Designing a minibinder against an SCP domain-containing protein

The target is an SCP domain-containing protein from Rhodobacterales, or possibly one domain of it. All structures and binding effects described here are computed predictions, and none has been measured.

The target sequence: MACTVPPNYIELARQLMLQINQERAHFHLPDFRMSSQLTKVAQAHACDNASHNRLSHIGTGGSSLGARVITKGYDFRFVTENVALGYSTHVQVLKAWLQSSSHRKNILDGRTNELGVAVALGRDGRMHWVMNGGVR

The starting binder, 81 residues long: MRFVASEVKNREEALKVLADVFDELGMDKELIDETYSKLKKNGKHLVITSDGFVYVVERKRKDGNKVYLDVAYGEPDDIYF

Modelled complex:
Amino acid sequence: MACTVPPNYIELARQLMLQINQERAHFHLPDFRMSSQLTKVAQAHACDNASHNRLSHIGTGGSSLGARVITKGYDFRFVTENVALGYSTHVQVLKAWLQSSSHRKNILDGRTNELGVAVALGRDGRMHWVMNGGVR
Amino acid sequence: MRFVASEVKNREEALKVLADVFDELGMDKELIDETYSKLKKNGKHLVITSDGFVYVVERKRKDGNKVYLDVAYGEPDDIYF
């Protein structure tokens, strides 16, 4: 799936992961480790949401979180997902997720230990963010 | 709304997934056995109460024996999505 990303995509993703781990350390949780497979899941879903101007946990063709994760080769015991639309920086999206109880629970979940994050640009220039947490 | 997925290896693990969700929402735990029964019979089940909603779908891998529960849950008004 062809996809547009922000020019500073690498820095945005890196900083988001670092700040997520800083928040976890505040609550005495271990850092997430980056997962290439969960990053691919997050990137594909961010692109899918962006290409359809959509904010959803359900992908094109009705794909569920679990199905998308398995497709990328991540054989999980448990996975989570945060999505967001319209935030221009990693700071803004993290603040928004931490202020939402369901999204904050995924960031601070003690069961998960791996992370993938991604951002894509919609045709209107708004950023579509995805975070996937997991454990094998 | 929270959207998660879990591998479940047996009935006990499936019941634990449901119990954790019901506990998080404060939903009546007496509904768990019925929810599991409907899930096994129909492959999916939706419960809505004044405390919250739980939509659970059982998924089996096509090429394996692994079973997963996809769960969407939250406050009653969040179900609109």

The site centres on a target strand running from R77 through F78, V79 and T80 to E81. Nearby are loop residues H57, S64, D75 and F76, a helix bearing L65 and I70, and another bearing S102, K105 and N106. The binder lays its first strand alongside the target's. Each step modifies the running best, initially the starting design, and is compared with it.

The binder's V4, in that first strand, rests against the target's F78. Would the V4F variant be predicted to bind better or worse than the running best? Neither; it comes out about the same, and valine stays. The new ring also meets F78, but the binder shifts. Its F3 reaches target V79 and its Y73 hydrogen-bonds to target R111, while its A5 leaves target F76. These gains and losses may cancel.

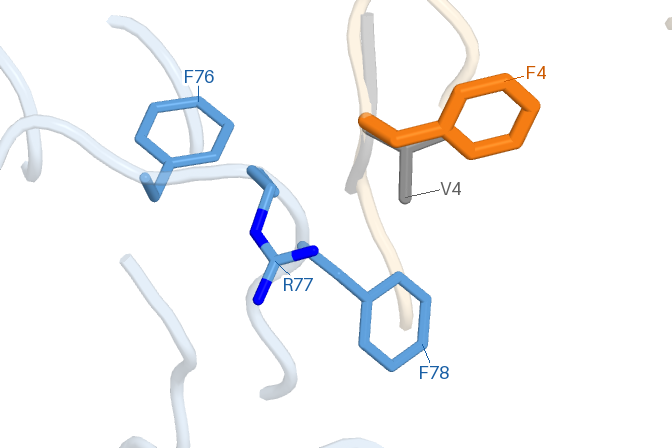
V4F near target F76, R77 and F78, with the old binder laid onto the new pose; in close-ups the old side chain is gray, the new one orange and target residues blue. These views use one predicted model apiece and draw its polar contacts as dashes; the description keeps to bonds found in a majority of the models.

The binder's R2 lies against target S102 and K105, hydrogen-bonds to N106 and forms a salt bridge with D109, though it is close to the similarly charged R111. Is it correct to say that R2A outperforms the running best? No, it is predicted to underperform, and arginine stays. The variant cannot be placed reliably on the target. Alanine has neither arginine's reach nor its charge, so losing those polar links is the likely cost.

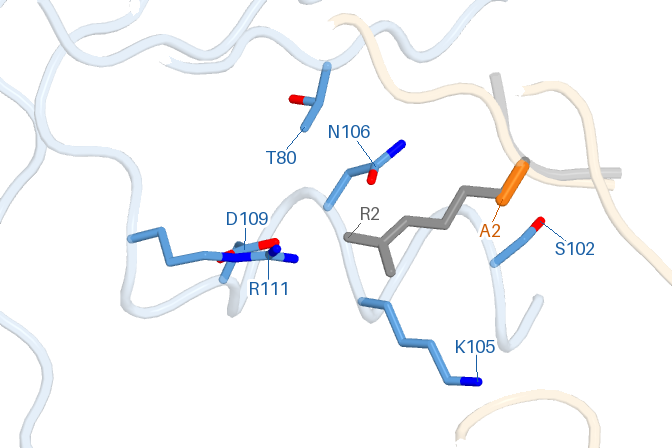
R2A laid onto the earlier pose, near target S102, K105, N106, D109 and R111.

In the binder's first helix, E24 leans against target K105 and pairs with its charge. Would E24R be considered an affinity-maturing replacement? No, predicted affinity erodes sharply, and it is dropped. No dependable binding arrangement emerges. Reversing the charge probably turns attraction into repulsion beside K105, in a region that also holds target R111.

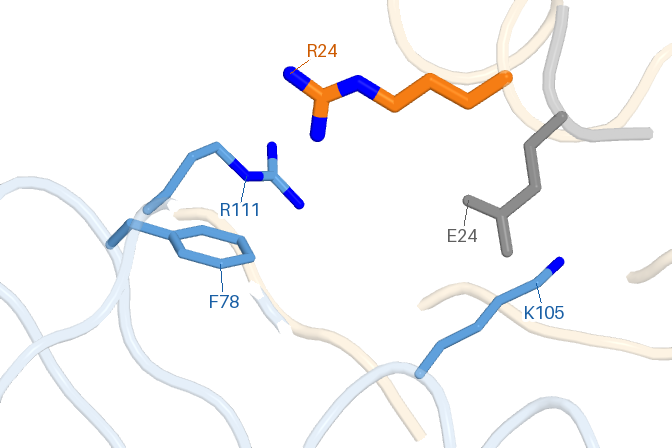
E24R with target F78, K105 and R111.

The binder's V4 touches target F78, while V56 in its third strand and D78 in a loop have no lasting target contact. What would you expect from V4F/V56K/D78E? Expect much weaker binding; the set is discarded. The model finds no convincing placement. V4F alone is tolerated in this design, so suspicion falls on the other replacements or the combination, but their effects cannot be separated.

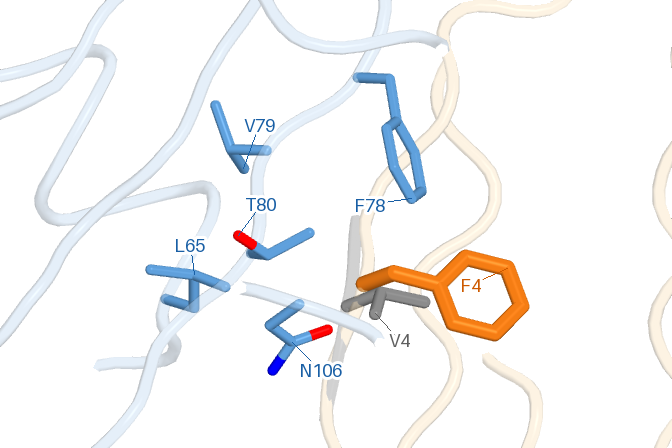
V4F from V4F/V56K/D78E, laid onto the earlier pose near target L65, F78, V79 and T80.

The binder's E7 sits against target R77, and their backbones are hydrogen-bonded. Does E7I strengthen the binder's hold? No, predicted binding gets weaker, and glutamate stays. The variant's position on the target is uncertain. Isoleucine branches close to the backbone and might fit awkwardly here, but the contacts do not establish a cause.

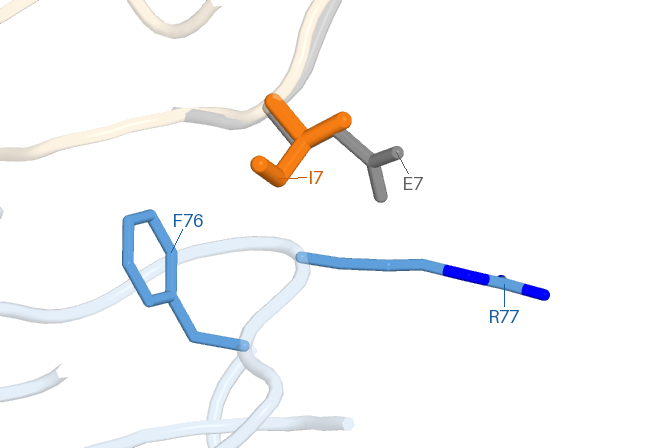
E7I with target F76 and R77.

Next door, the binder's S6 only grazes target F76, R77 and F78. Would S6V be a stronger or a weaker candidate? Stronger, by prediction, and it becomes the running best. Valine settles against F78. The backbone of binder M1 also gains a hydrogen bond to target S102, and binder Y68 meets target G66 and bonds to the backbone of A67. Valine favors strands and offers the aromatic ring a nonpolar surface, which plausibly steadies the pairing.

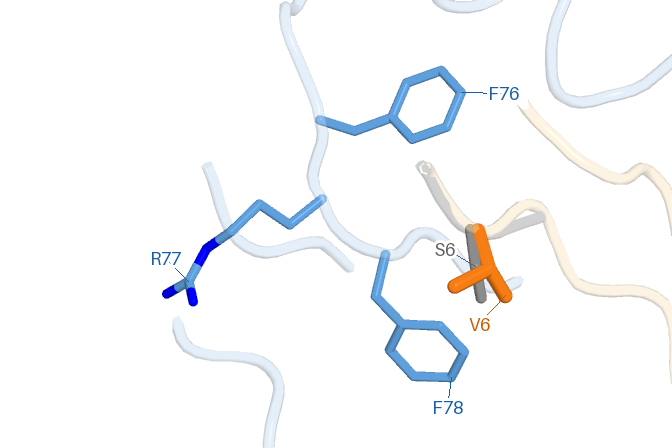
S6V with target F76, R77 and F78.

With V6 in place, binder E7 still lies against target R77, backbone bonded to backbone. Would E7Y bind better or worse? Neither; the prediction is about the same, and it is not kept. Tyrosine makes no lasting contact, and the binder moves. Its M1 trades target S102 for H57 and E81, its R2 gives up D109 and meets F78, and its F3 leaves H57. The alternative arrangement apparently compensates for what is lost.

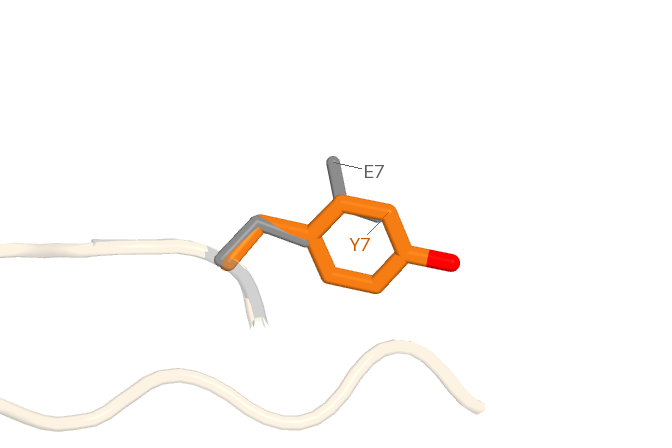
E7Y, with the old binder laid onto the new pose and no target residue close enough to draw.

The binder's A5 touches target F76 and shares a backbone hydrogen bond with V79. Is it correct to say that A5L outperforms the running best? No, it is predicted to do far worse, and alanine stays. No reliable complex is modelled. Leucine probably needs more room than this spot offers while the strands remain paired.

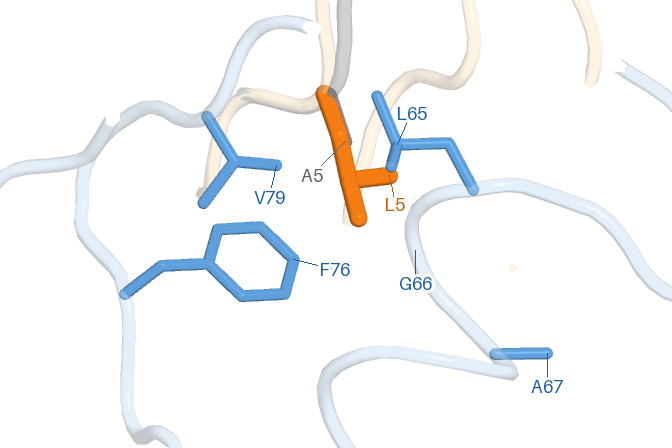
A5L laid onto the earlier pose, near target L65, G66, A67, F76 and V79.

Consider again binder E7, with its contact and backbone bond to target R77. Would E7R mature affinity? No, predicted affinity stays flat, and glutamate remains. Arginine preserves both interactions despite the reversed charge. This suggests that side-chain charge matters little here, as might be expected where the hydrogen bond belongs to the backbone.

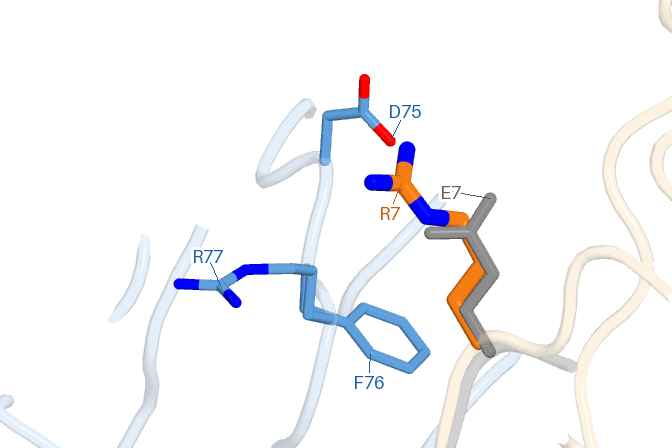
E7R with target D75, F76 and R77.

From a binder loop, R61 lies against target I70 and F76, forms a salt bridge with D75 and bonds to the backbone of F76. What would you expect from R61Q? Expect roughly unchanged binding; the running best stands. Glutamine holds none of these contacts steadily. Binder R59 also loses its bond to target S64, and binder F3 leaves I58 and L65. However, F3 gains a backbone bond with target E81 and binder V4 reaches T80, so closer strand pairing may offset the losses.

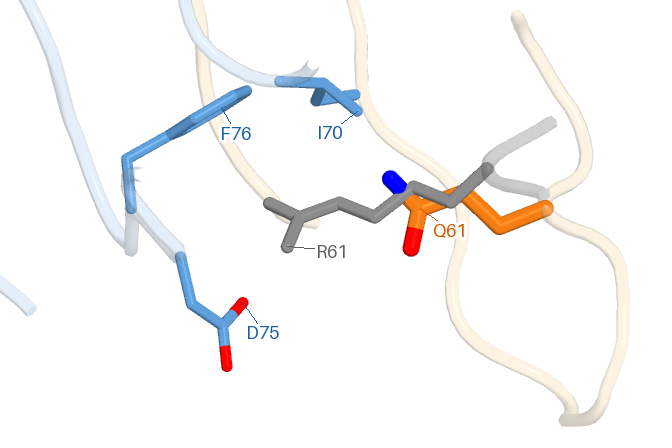
R61Q with target I70, D75 and F76.

The binder's V4 still rests on target F78. Does V4I strengthen the hold? No, predicted binding stays roughly where it was, and valine is retained. Isoleucine meets the same ring. Both side chains are branched and nonpolar, and the extra carbon seems to find nothing more to do.

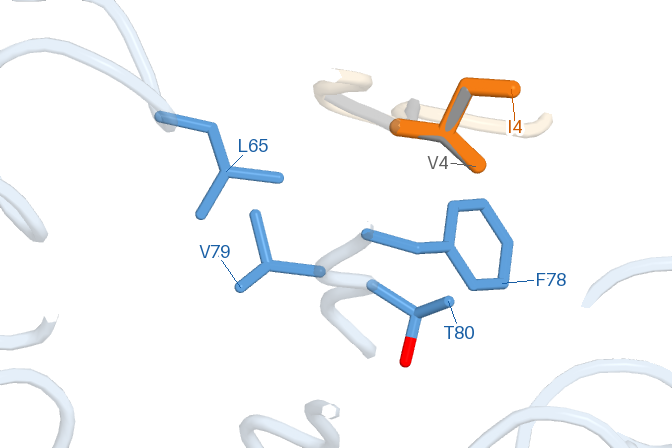
V4I with target L65, F78, V79 and T80.

Return to binder A5, touching target F76 and backbone-bonded to V79. Would A5G be a stronger or a weaker candidate? Weaker, the prediction says, so it is set aside. Glycine merely brushes F76 and R77, and the V79 bond disappears. The binder slides much as with E7Y, its M1 moving to target H57 and E81 and its R2 leaving D109. Removing the methyl group likely costs both a snug contact and some strand rigidity.

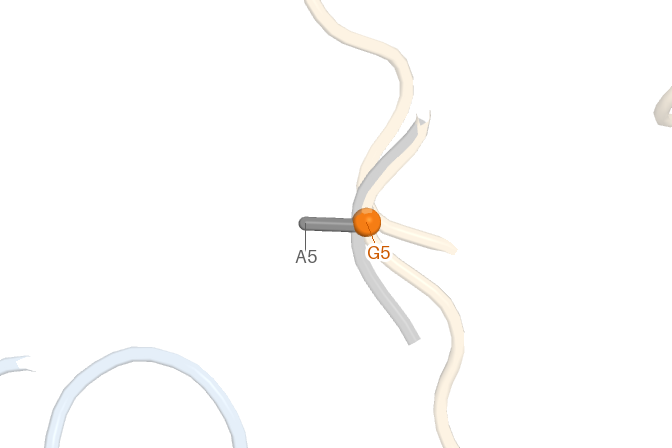
A5G, with the old binder laid onto the new pose and no target residue close enough to draw.

The binder's F3 nestles against target H57, I58 and L65. Would F3M bind better or worse? Neither; it is modelled as about the same and is not adopted. Methionine keeps H57 and L65 but misses I58. Binder D70 settles against target S64, while binder R2 comes close to the positive charge of target K105. An aromatic ring appears unnecessary at position 3.

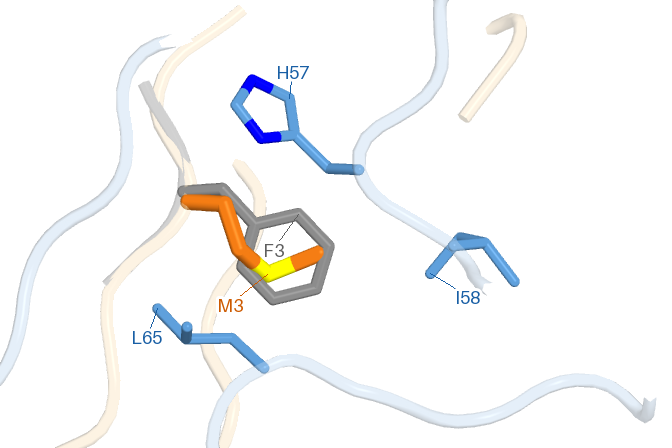
F3M with target H57, I58 and L65.

Binder A5 retains its contact with target F76 and its backbone bond to V79. Is it correct to say that A5W outperforms the running best? No, it is predicted to underperform, and alanine stays. Tryptophan reaches target I70 and F76 and bonds to the F76 backbone, but the V79 bond is gone. The binder shifts, pulling its F3 away from target H57 and I58. With leucine and glycine also faring worse, alanine seems to be the size that suits this pairing.

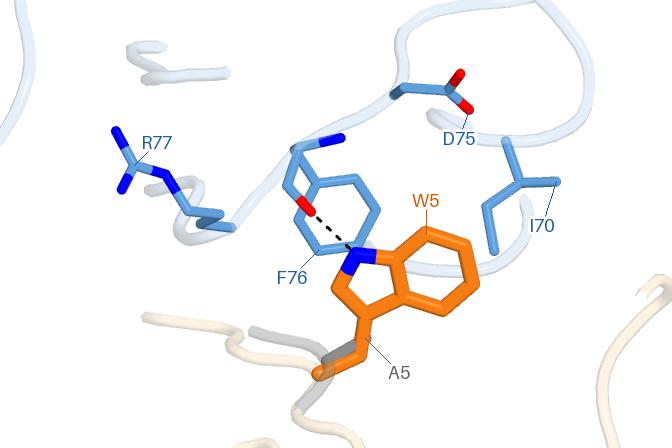
A5W near target I70, D75, F76 and R77, with the old binder laid onto the new pose.

The binder's R11, in its first helix, and its loop residues D51 and Y80 make no sustained target contact. Would R11K/D51K/Y80P mature affinity? Yes, predicted affinity improves, and all three join S6V in the running best. Neither lysine engages the target, and proline only skims target H57. The contacts do not explain the gain. Proline might stiffen the binder's tail, but no replacement can be credited individually.

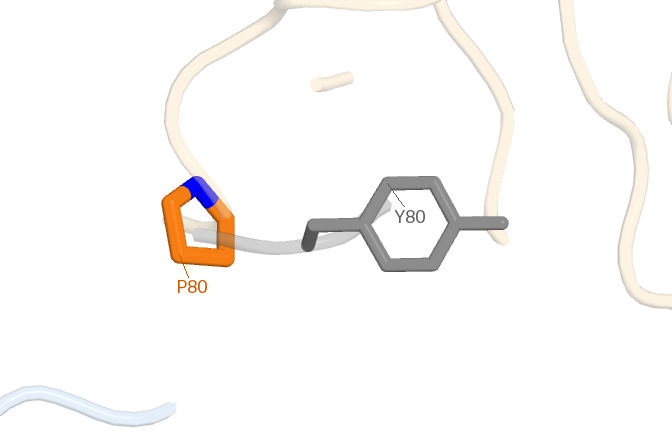
Y80P from R11K/D51K/Y80P, with the old binder laid onto the new pose and no target residue close enough to draw.

In this updated design, binder V4 again sits against target F78. What would you expect from V4F now? Expect weaker binding; valine stays. Phenylalanine touches both F78 and T80, but binder A5 loses target L65 and binder F81 loses target L55. The larger ring may disturb the fit around it. A replacement predicted to be neutral in one design can thus be costly in another.

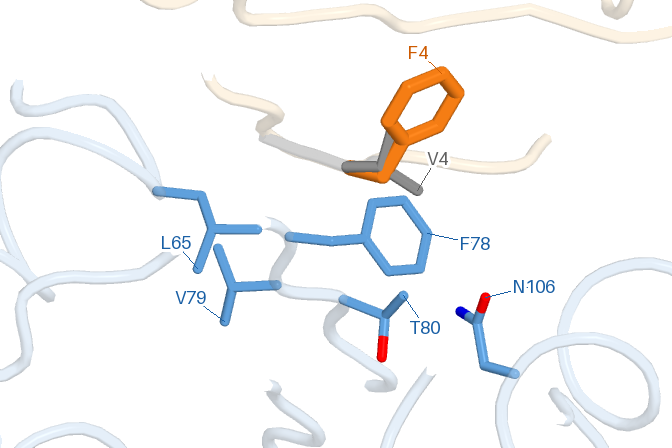
V4F with target L65, F78, V79, T80 and N106.

The binder's F3 still lies against target H57, I58 and L65. Does F3N strengthen the hold? Yes, predicted binding strengthens, and it becomes the running best. Asparagine keeps H57, gives up I58 and L65, and makes a backbone hydrogen bond with target E81. In the binder's tail, D78 now bonds to target S102 and I79 meets H103. The smaller side chain may let the strand pairing extend and the tail settle, outweighing the lost nonpolar contact.

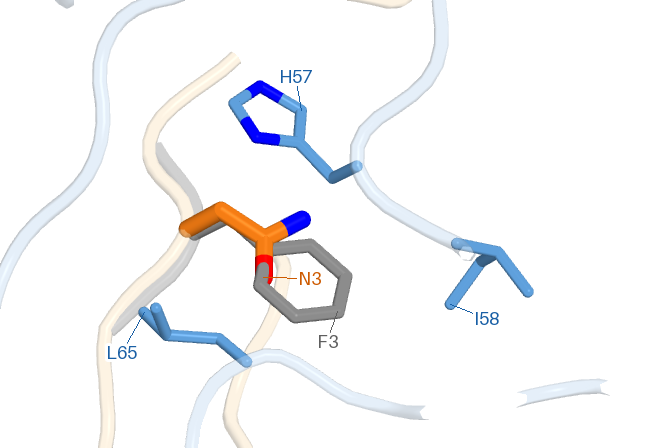
F3N with target H57, I58 and L65.

The best design overall carries F3N/S6V/R11K/D51K/Y80P. It is predicted to bind far better than the start, with a confidently modelled interface.

Its sequence: MRNVAVEVKNKEEALKVLADVFDELGMDKELIDETYSKLKKNGKHLVITSKGFVYVVERKRKDGNKVYLDVAYGEPDDIPF

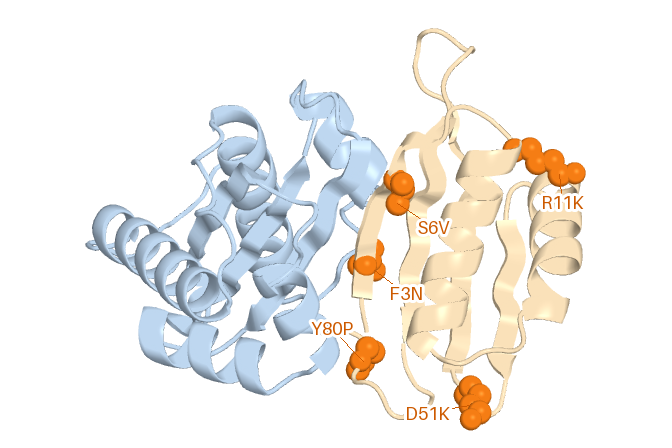
The final complex, with the target pale blue, the binder pale orange and side chains that differ from the start as orange spheres.

What does this target want from a binder? The predictions favor a strand paired with its own, joining binder positions 3, 5 and 7 to the backbones of target E81, V79 and R77. Position 5 calls for alanine, and position 3 does better with asparagine than phenylalanine. Compact nonpolar side chains at 4 and 6 suit target F78. Position 7 accepts glutamate, arginine or tyrosine, although tyrosine shifts the binder.

Around this strand, the predictions favor arginine at binder position 2, facing target N106 and D109, and an acid at 24, facing K105. Binder R59, Y68 and D70 add contacts around target S64 to I70, and the tail reaches L55, S102 and H103, though none of these contacts is tested in isolation. Binder R61 appears replaceable. The predictions argue against alanine at 2, a positive charge at 24, glycine or bulk at 5, isoleucine at 7 and, in the improved design, phenylalanine at 4.